Reading a nanobody interface, substitution by substitution

The target is a PPC domain-containing protein from Clostridia, possibly a single domain of it: MLKEYEVKNVYMGRLPYGADLIEELTEIVKEKKIKAGKVTVIGAVKQGVISFYDQEEQEYYDEIFDEKLEIANCTGNISLKDAKPMIHAHISFGNEKGEMFGGHLSSGTIIFAGEYIIEEFAGEPFKRGLDKVTGLTLWE

The starting binder is a nanobody: QVQLQESGGGLVQPGGSLRLSCAASGSVSGILSMGWYRQPPGKQREWVATIFKAGITLYADSVKGRFAISRDNAKNTVYLQMNDLKPEDTAVYYCNADKGLDESWGQGTQVTVSS

Predicted structure:
Amino acid sequence: MLKEYEVKNVYMGRLPYGADLIEELTEIVKEKKIKAGKVTVIGAVKQGVISFYDQEEQEYYDEIFDEKLEIANCTGNISLKDAKPMIHAHISFGNEKGEMFGGHLSSGTIIFAGEYIIEEFAGEPFKRGLDKVTGLTLWE
Amino acid sequence: QVQLQESGGGLVQPGGSLRLSCAASGSVSGILSMGWYRQPPGKQREWVATIFKAGITLYADSVKGRFAISRDNAKNTVYLQMNDLKPEDTAVYYCNADKGLDESWGQGTQVTVSS
């Protein structure tokens, strides 16, 4: 299924020092009542956490980087599950040696300095539901 | 697998209070957020509240200011304090735990608000 959107409002701002990246973004999206859109973030973190989905076990596993890292890229979409706003985002971190690590953005990524852009889309949002083949909540 | 056990439902008069509990067990280390959903009679399940691992809480507009979600990390348990209950709050309340795009559900607990 394909949905066509027009861009509505565009929000740019700074994330608070020490905030959890995905949790803070989700709070902003809920407060602004954004139901469909795109999120991008750059900056630096005090600690990074990514998740990886094991396609055979159908389970997520976390990787914790207890170190200071650059946010080289963080991109995600905004949709709904039972009227709850959900951000699905992936993140790429860079360390001081220029090595890159990335995966699904989960809780535990703690902002040192973060700058975001949120593009709100006008139109009917995608809604997530359980996909029995993958075990994931995908757009229906 | 994560197992979720709800408790605390019951019958209450309008304006009253209830406190729901949800204890998580099993593969709990990967849980990123926990929350509550409800299914009113004859309607679709709807989101109520979420508490994230780092402590941020989110509420549906219909319950904001009346309900409070909290957690006890040592017990892997979340609570939903429901105050100023209205007949519209009558529903089966389900506990939910999210791991990325994967999720787990409890069996539900009935809350009935009637005079």
């Amino acid at each position: 299924m394909l949905k066509e959107y027009e861009v509505k409002n565009v929000y740019m701002g700074r994330l608070p020092y020490g905030a959890d990246l995905i949790e803070e973004l989700t709070e902003i999206v809920k407060e602004k009542k954004i139901k469909a859109g795109k999120v991008t973030v750059i900056g630096a973190v005090k600690q990074g956490v990514i998740s990886f989905y094991d396609q055979e076990e159908q389970e997520y596993y976390d990787e914790i980087f207890d170190e200071k890292l650059e946010i080289a890229n963080c991109t995600g979409n905004i949709s709904l599950k039972d009227a709850k706003p959900m951000i699905h985002a992936h993140i790429s971190f860079g360390n001081e040696k220029g090595e890159m690590f990335g995966g699904h953005l989960s809780s535990g990524t703690i902002i040192f300095a973060g700058e975001y852009i949120i593009e709100e889309f006008a139109g009917e949002p995608f809604k997530r539901g359980l996909d029995k083949v993958t075990g994931l909540t995908l757009w229906e | 697998q994560v197992q979720l056990q709800e408790s605390g439902g019951g019958l209450v008069q309008p304006g009253g209070s209830l406190r729901l509990s949800c204890a998580a067990s099993g593969s709990v280390s990967g849980i990123l957020s926990m929350g509550w959903y409800r299914q009113p009679p004859g309607k679709q399940r709807e989101w109520v509240a979420t508490i994230f691992k780092a402590g941020i809480t989110l509420y549906a507009d219909s319950v904001k200011g009346r309900f409070a979600i909290s957690r006890d990390n040592a017990k892997n348990t979340v609570y939903l304090q429901m105050n100023d209950l209205k007949p519209e709050d009558t529903a089966v309340y389900y506990c939910n735990a999210d791991k990325g795009l994967d999720e787990s559900w409890g069996q539900g607990t009935q809350v009935t608000v009637s005079s």

The binder's CDR2 loop lies against the target's helical residues Glu23, Thr26 and Glu27. Its framework meets target Lys30 and the stretch from Asp82 to Pro85, while CDR3 reaches target Tyr60, Lys81, Lys84, His88, Leu136 and Thr137. Numbering runs sequentially along each chain and follows no antibody scheme. Every structure and binding effect here is computed, and none is measured. Each trial changes the running best, initially the starting binder, and is compared with it.

1. Q: Binder Glu103 in CDR3 forms a salt bridge with target Lys81 and rests against Thr137. How does glutamate 103 to aspartate alter predicted recognition? A: It worsens greatly, and no reliable binding arrangement emerges. Aspartate keeps the charge but is one carbon shorter, so reach probably matters here.

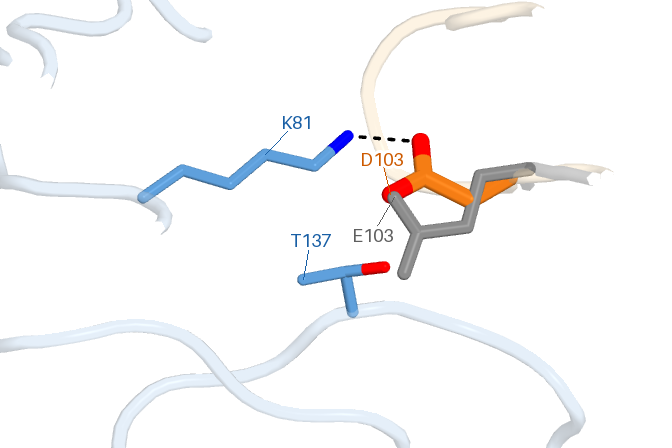
Glutamate 103 to aspartate beside target Lys81 and Thr137, with the old side chain gray, the new one orange and target residues blue. The close-ups each come from a single predicted structure, whose polar contacts are dashed; the text follows the consensus of the predictions, so the two can differ.

2. Q: Binder Ala54 in CDR2 hydrogen-bonds through its backbone to target Glu23. Does alanine 54 to methionine help or harm predicted binding? A: It harms it badly, leaving the binder's placement uncertain. In this design, the larger side chain may disturb how the loop sits.

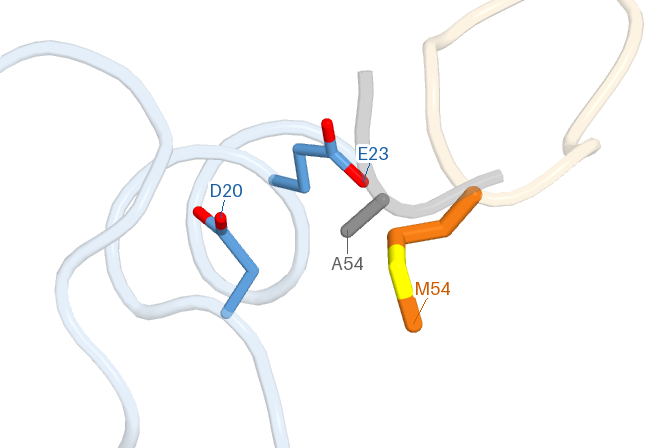
Alanine 54 to methionine, with target Asp20 and Glu23.

3. Q: Binder Phe52 in CDR2 lies against target Glu23 and Thr26, and binder Asp102 in CDR3 against target Tyr60. Are phenylalanine 52 to tyrosine and aspartate 102 to histidine together expected to enhance or reduce affinity? A: They are expected to reduce it, and the complex cannot be modelled confidently. Either the added hydroxyl or the new ring could be responsible.

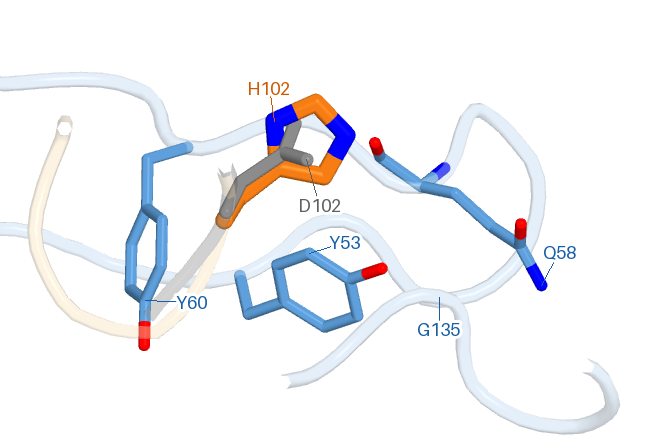
Aspartate 102 to histidine, with target Tyr53, Gln58, Tyr60 and Gly135.

4. Q: In CDR2, binder Leu58 grazes target Thr26 and Glu27, and binder Tyr59 grazes target Lys30. True or false: leucine 58 to valine with tyrosine 59 to serine makes a weaker predicted binder. A: True, much weaker, with no dependable placement. Such light contacts hardly explain the loss, though shrinking both side chains may remove support for the loop.

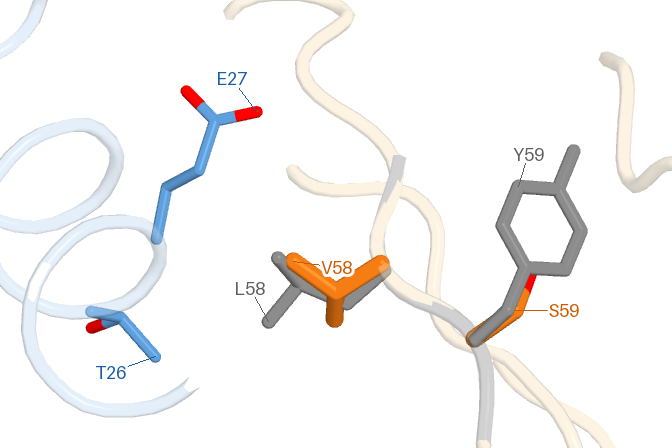
Leucine 58 to valine and tyrosine 59 to serine, laid onto the earlier design's pose near target Thr26 and Glu27.

5. Q: Binder Ile31 in CDR1 has no steady contact with the target. Is predicted binding preserved with isoleucine 31 to leucine? A: Yes, essentially. Leucine also stays clear of the target, which probably explains the tolerance. Binder Lys99 gains contacts with target Tyr60 and Asp62, without a clear benefit. The substitution is not kept.

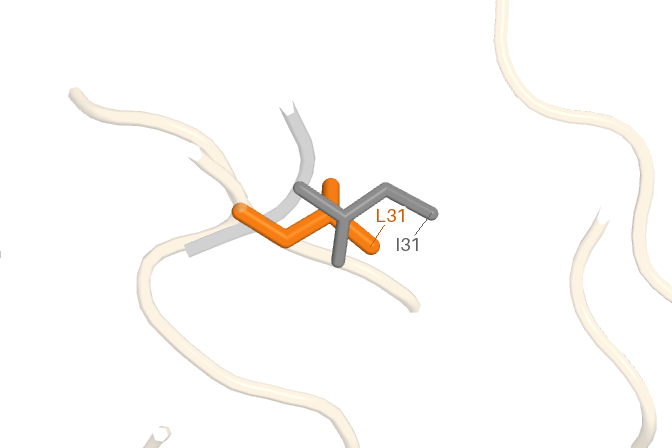
Isoleucine 31 to leucine, with no target residue close enough to draw.

6. Q: Binder Leu58 only brushes target Thr26 and Glu27. Is the leucine 58 to tyrosine variant predicted to bind worse than the running best? A: Yes, worse, and its position on the target is unsettled. A bulky ring may fit poorly beside the helix.

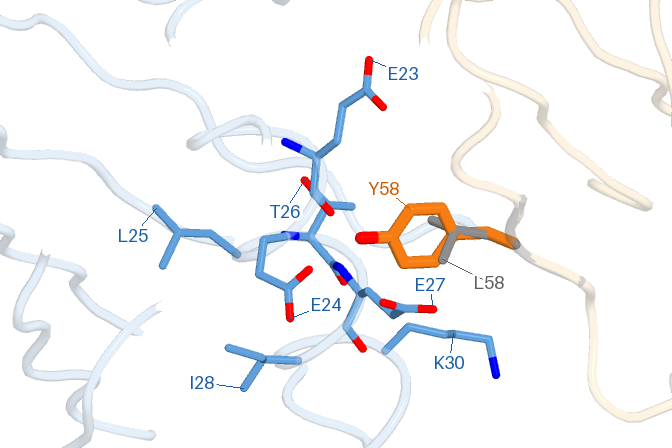
Leucine 58 to tyrosine, laid onto the earlier design's pose beside target residues Glu23 through Ile28 and Lys30.

7. Q: Binder Ala54 holds target Glu23 by a backbone hydrogen bond. How does alanine 54 to leucine alter predicted recognition? A: It worsens sharply, with no trustworthy arrangement. As with methionine, the loop in its present surroundings seems to take extra bulk poorly.

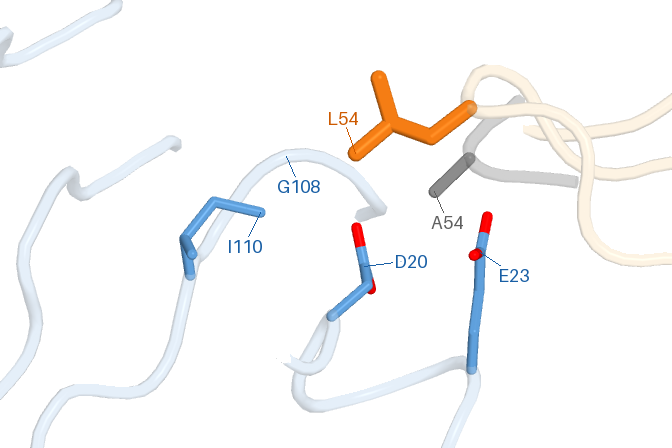
Alanine 54 to leucine, with target Asp20, Glu23, Gly108 and Ile110.

8. Q: Binder Phe52 rests on target Glu23 and Thr26. Does phenylalanine 52 to lysine help or harm predicted binding? A: Neither, really, but the binder sits differently. Lys52 forms a salt bridge with target Asp62 and hydrogen-bonds to Ser107. These polar contacts may offset the lost ring, so the tie says little about lysine in the original arrangement. Phenylalanine stays.

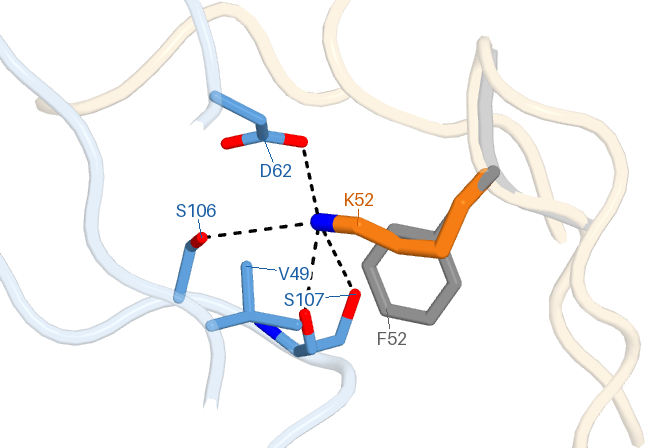
Phenylalanine 52 to lysine, with the old binder laid onto the new pose near target Val49, Asp62, Ser106 and Ser107.

9. Q: Binder Gly100 in CDR3 lightly touches target Tyr60 and His104. Is glycine 100 to glutamate expected to enhance or reduce affinity? A: A large reduction is expected, and no convincing complex forms. The loop may need glycine's flexibility, or lack room for a charged side chain.

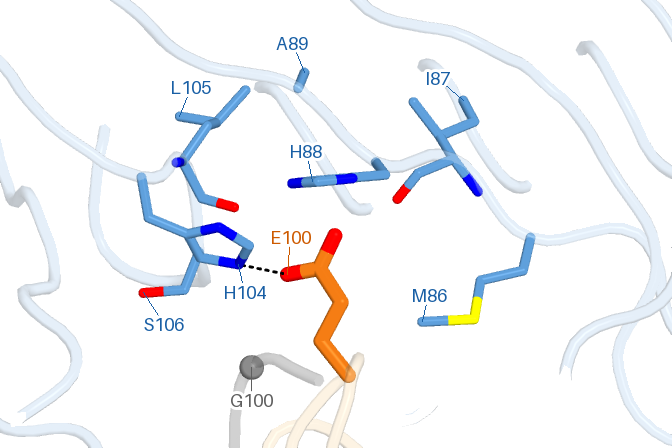
Glycine 100 to glutamate, with target residues including Met86, His88 and His104.

10. Q: Binder Leu32 in CDR1 grazes target Ser107. True or false: leucine 32 to aspartate makes a weaker predicted binder. A: False, it is far stronger and becomes the running best. Asp32 only brushes target Glu23, Ser106 and Ser107. Binder Lys99 gains a hydrogen bond to target Ser51, packing on Tyr60 and a salt bridge with Asp62, while binder Thr50 leaves target Lys84. Similar Lys99 contacts brought no clear gain in trial 5, so they are an incomplete explanation. A small polar residue may simply suit this polar edge better.

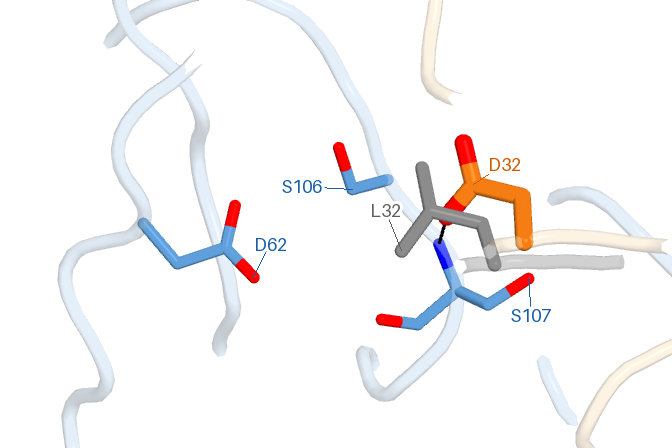
Leucine 32 to aspartate, with target Asp62, Ser106 and Ser107.

11. Q: Binder Asp32 sits lightly against target Glu23, Ser106 and Ser107. Is predicted binding preserved with aspartate 32 to glutamine? A: No, it is reduced. Gln32 still skims target Glu23 and Ser107, but binder Trp47 loses its backbone hydrogen bond with target Asp82 and its packing on Pro85. Binder Leu58 also leaves target Glu27. The longer, neutral side chain may shift the whole binder.

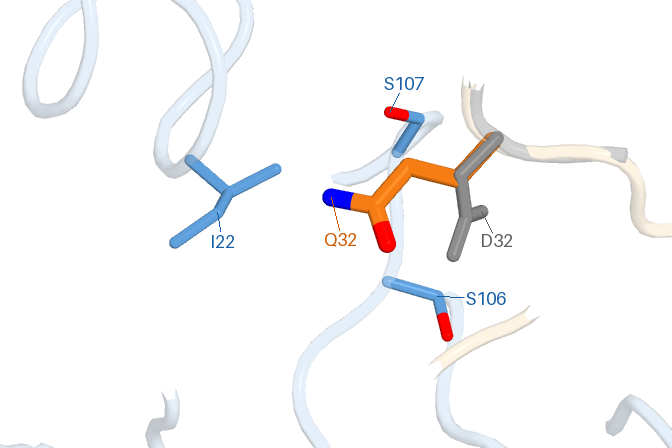
Aspartate 32 to glutamine, with target Ile22, Ser106 and Ser107.

12. Q: Binder Ser33 in CDR1 grazes target Lys84, and binder Lys99 in CDR3 engages target Ser51, Tyr60 and Asp62. With serine 33 to tyrosine and lysine 99 to arginine, is predicted binding worse than the running best's? A: Yes, far worse, with no credible placement. Both side chains grow, so crowding is plausible, but neither can be singled out.

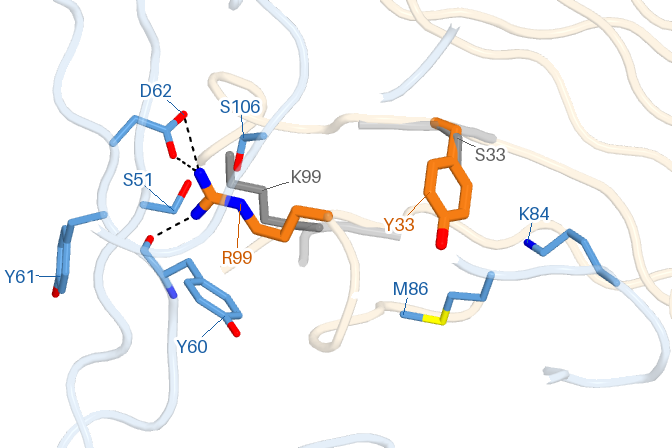
Serine 33 to tyrosine and lysine 99 to arginine, with target residues including Ser51, Tyr60, Asp62 and Lys84.

13. Q: Binder Ile56 in CDR2 packs against target Glu23 and Glu27. How does isoleucine 56 to valine alter predicted recognition? A: It improves, and this becomes the running best. Valine touches the same two residues with one carbon fewer, so the contacts leave the gain unexplained.

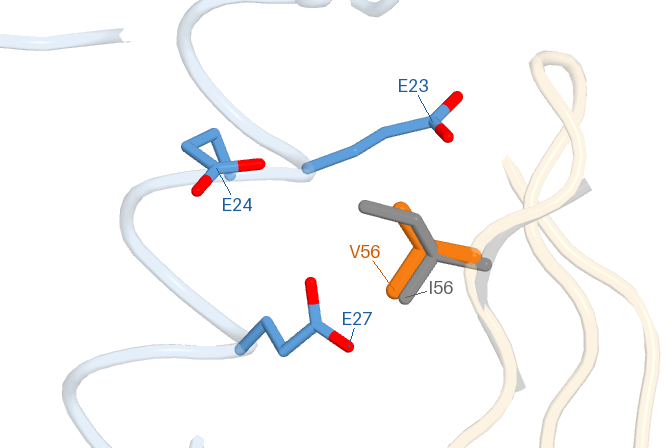
Isoleucine 56 to valine, with target Glu23, Glu24 and Glu27.

14. Q: Binder Ala54 now touches target Asp20 as well as bonding to Glu23, and binder Asp98 in CDR3 forms salt bridges with target Lys81 and Lys84. Do alanine 54 to methionine and aspartate 98 to glutamate together help or harm predicted binding? A: They help, and both are carried forward. Met54 packs on target Asp20, Glu23 and Gly108, and Glu98 keeps both salt bridges. The backbones of binder Gly55 and Val56 gain hydrogen bonds to target Glu23, and binder Tyr37 meets target Lys81. Neither substitution can take sole credit. Since methionine fared badly in trial 2, its fit probably depends on Glu98, Asp32 or Val56.

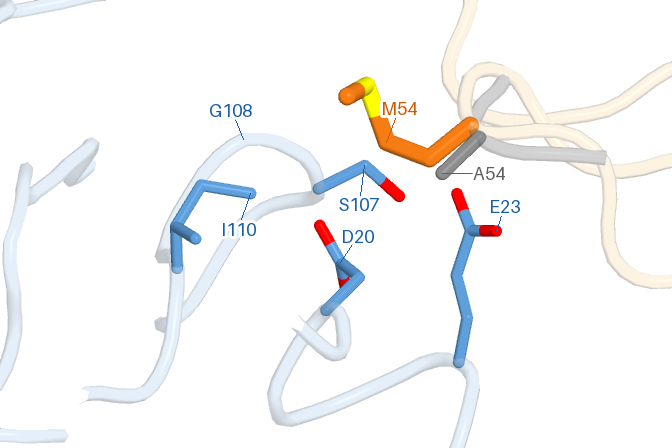
Alanine 54 to methionine, with target Asp20, Glu23, Ser107, Gly108 and Ile110.

15. Q: Binder Asp102 lies against target Tyr60. Is aspartate 102 to glycine expected to enhance or reduce affinity? A: Neither is expected. Gly102 merely skims target Tyr60, Gly135 and Leu136, suggesting that the aspartate side chain contributes little. The running best stands.

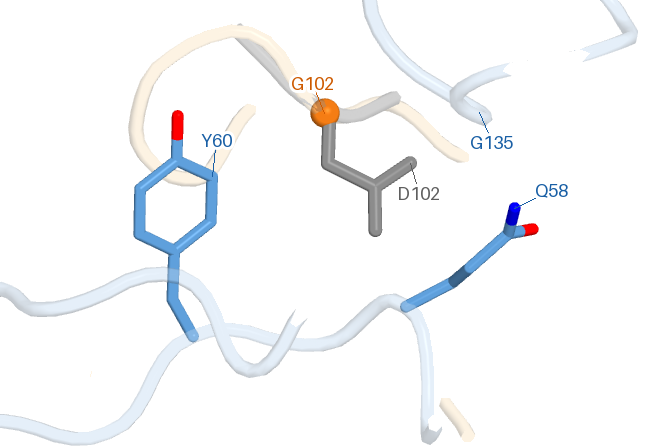
Aspartate 102 to glycine, with target Gln58, Tyr60 and Gly135.

16. Q: Binder Val56 packs on target Glu23 and Glu27, and its backbone bonds to Glu23. True or false: valine 56 to lysine makes a weaker predicted binder. A: False, binding barely shifts. Lys56 forms salt bridges with target Glu24 and Glu27, and binder Leu58 gains packing on target Thr26. However, binder positions 55 and 56 lose their backbone bonds to target Glu23, which may cancel the gains. Valine stays.

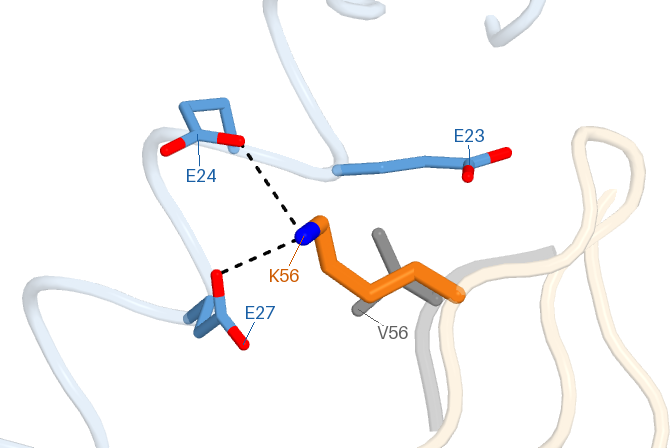
Valine 56 to lysine, with target Glu23, Glu24 and Glu27.

17. Q: Binder Asp32 brushes target Glu23, Ser106 and Ser107. Binder Leu101 in CDR3 packs on target His88 and Leu136, with backbone hydrogen bonds to Tyr60 and Thr137. Is predicted binding preserved with aspartate 32 to asparagine and leucine 101 to serine? A: No, it is greatly reduced. Asn32 grazes target Ser51, Tyr60 and Asp62, and Ser101 grazes target Tyr60, Met86 and His104. Binder Lys99 loses its hold on target Ser51, Tyr60 and Asp62. Removing leucine's hydrophobic anchor is a plausible cause, but the lost charge at 32 may matter too.

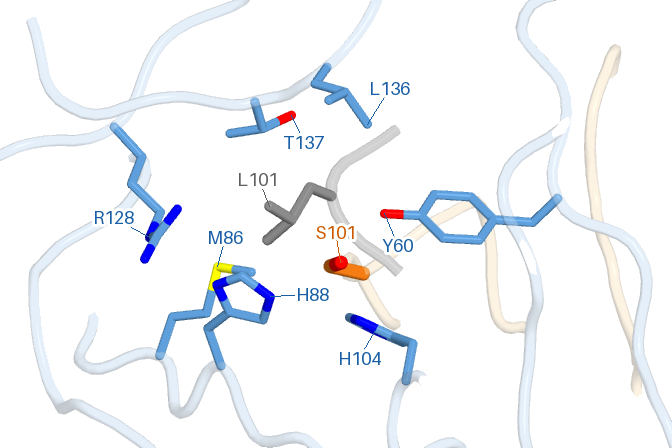
Leucine 101 to serine, with target residues including Tyr60, His88, Leu136 and Thr137.

The overall best is the design from trial 14: QVQLQESGGGLVQPGGSLRLSCAASGSVSGIDSMGWYRQPPGKQREWVATIFKMGVTLYADSVKGRFAISRDNAKNTVYLQMNDLKPEDTAVYYCNAEKGLDESWGQGTQVTVSS

It carries leucine 32 to aspartate, alanine 54 to methionine, isoleucine 56 to valine and aspartate 98 to glutamate. It is predicted to bind far better than the starting binder, with a confidently modelled interface.

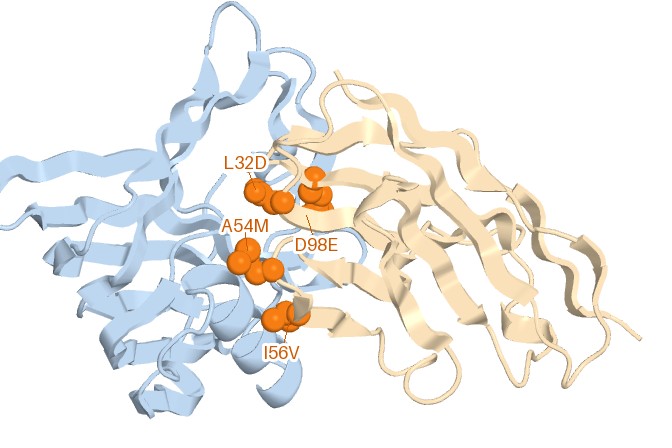
The whole final complex, with the target pale blue, the binder pale orange and side chains that differ from the start as orange spheres.

What does this target want? Along its helix, the predictions favor backbone hydrogen bonds from binder positions 53 to 56 to target Glu23, with Phe52, a compact Val56 and Leu58 packing alongside. Met54 is favored only in the company of the other retained substitutions. At the nearby polar edge, a short, acidic Asp32 does better than leucine or glutamine.

Target Lys81 and Lys84 are best met by acids with enough reach, binder Glu98 and Glu103. The favored CDR3 also offers Lys99 to target Asp62, keeps a flexible Gly100, and sets hydrophobic Leu101 against target His88 and Leu136. In the framework, whose contacts go untested, binder Tyr37, Arg45 and Trp47 hold the target's Lys81 to Pro85 stretch, and binder Asp61 pairs with target Lys30 and Lys33.

The predictions argue against shortening binder Glu103, putting glutamate at 100 or placing tyrosine at 58. They also disfavor the tested pairs at 52 and 102, 58 and 59, 33 and 99, and 32 and 101, without assigning blame within a pair. Positions 31 and 102 allow some change, and extra salt bridges alone do not guarantee better predicted binding.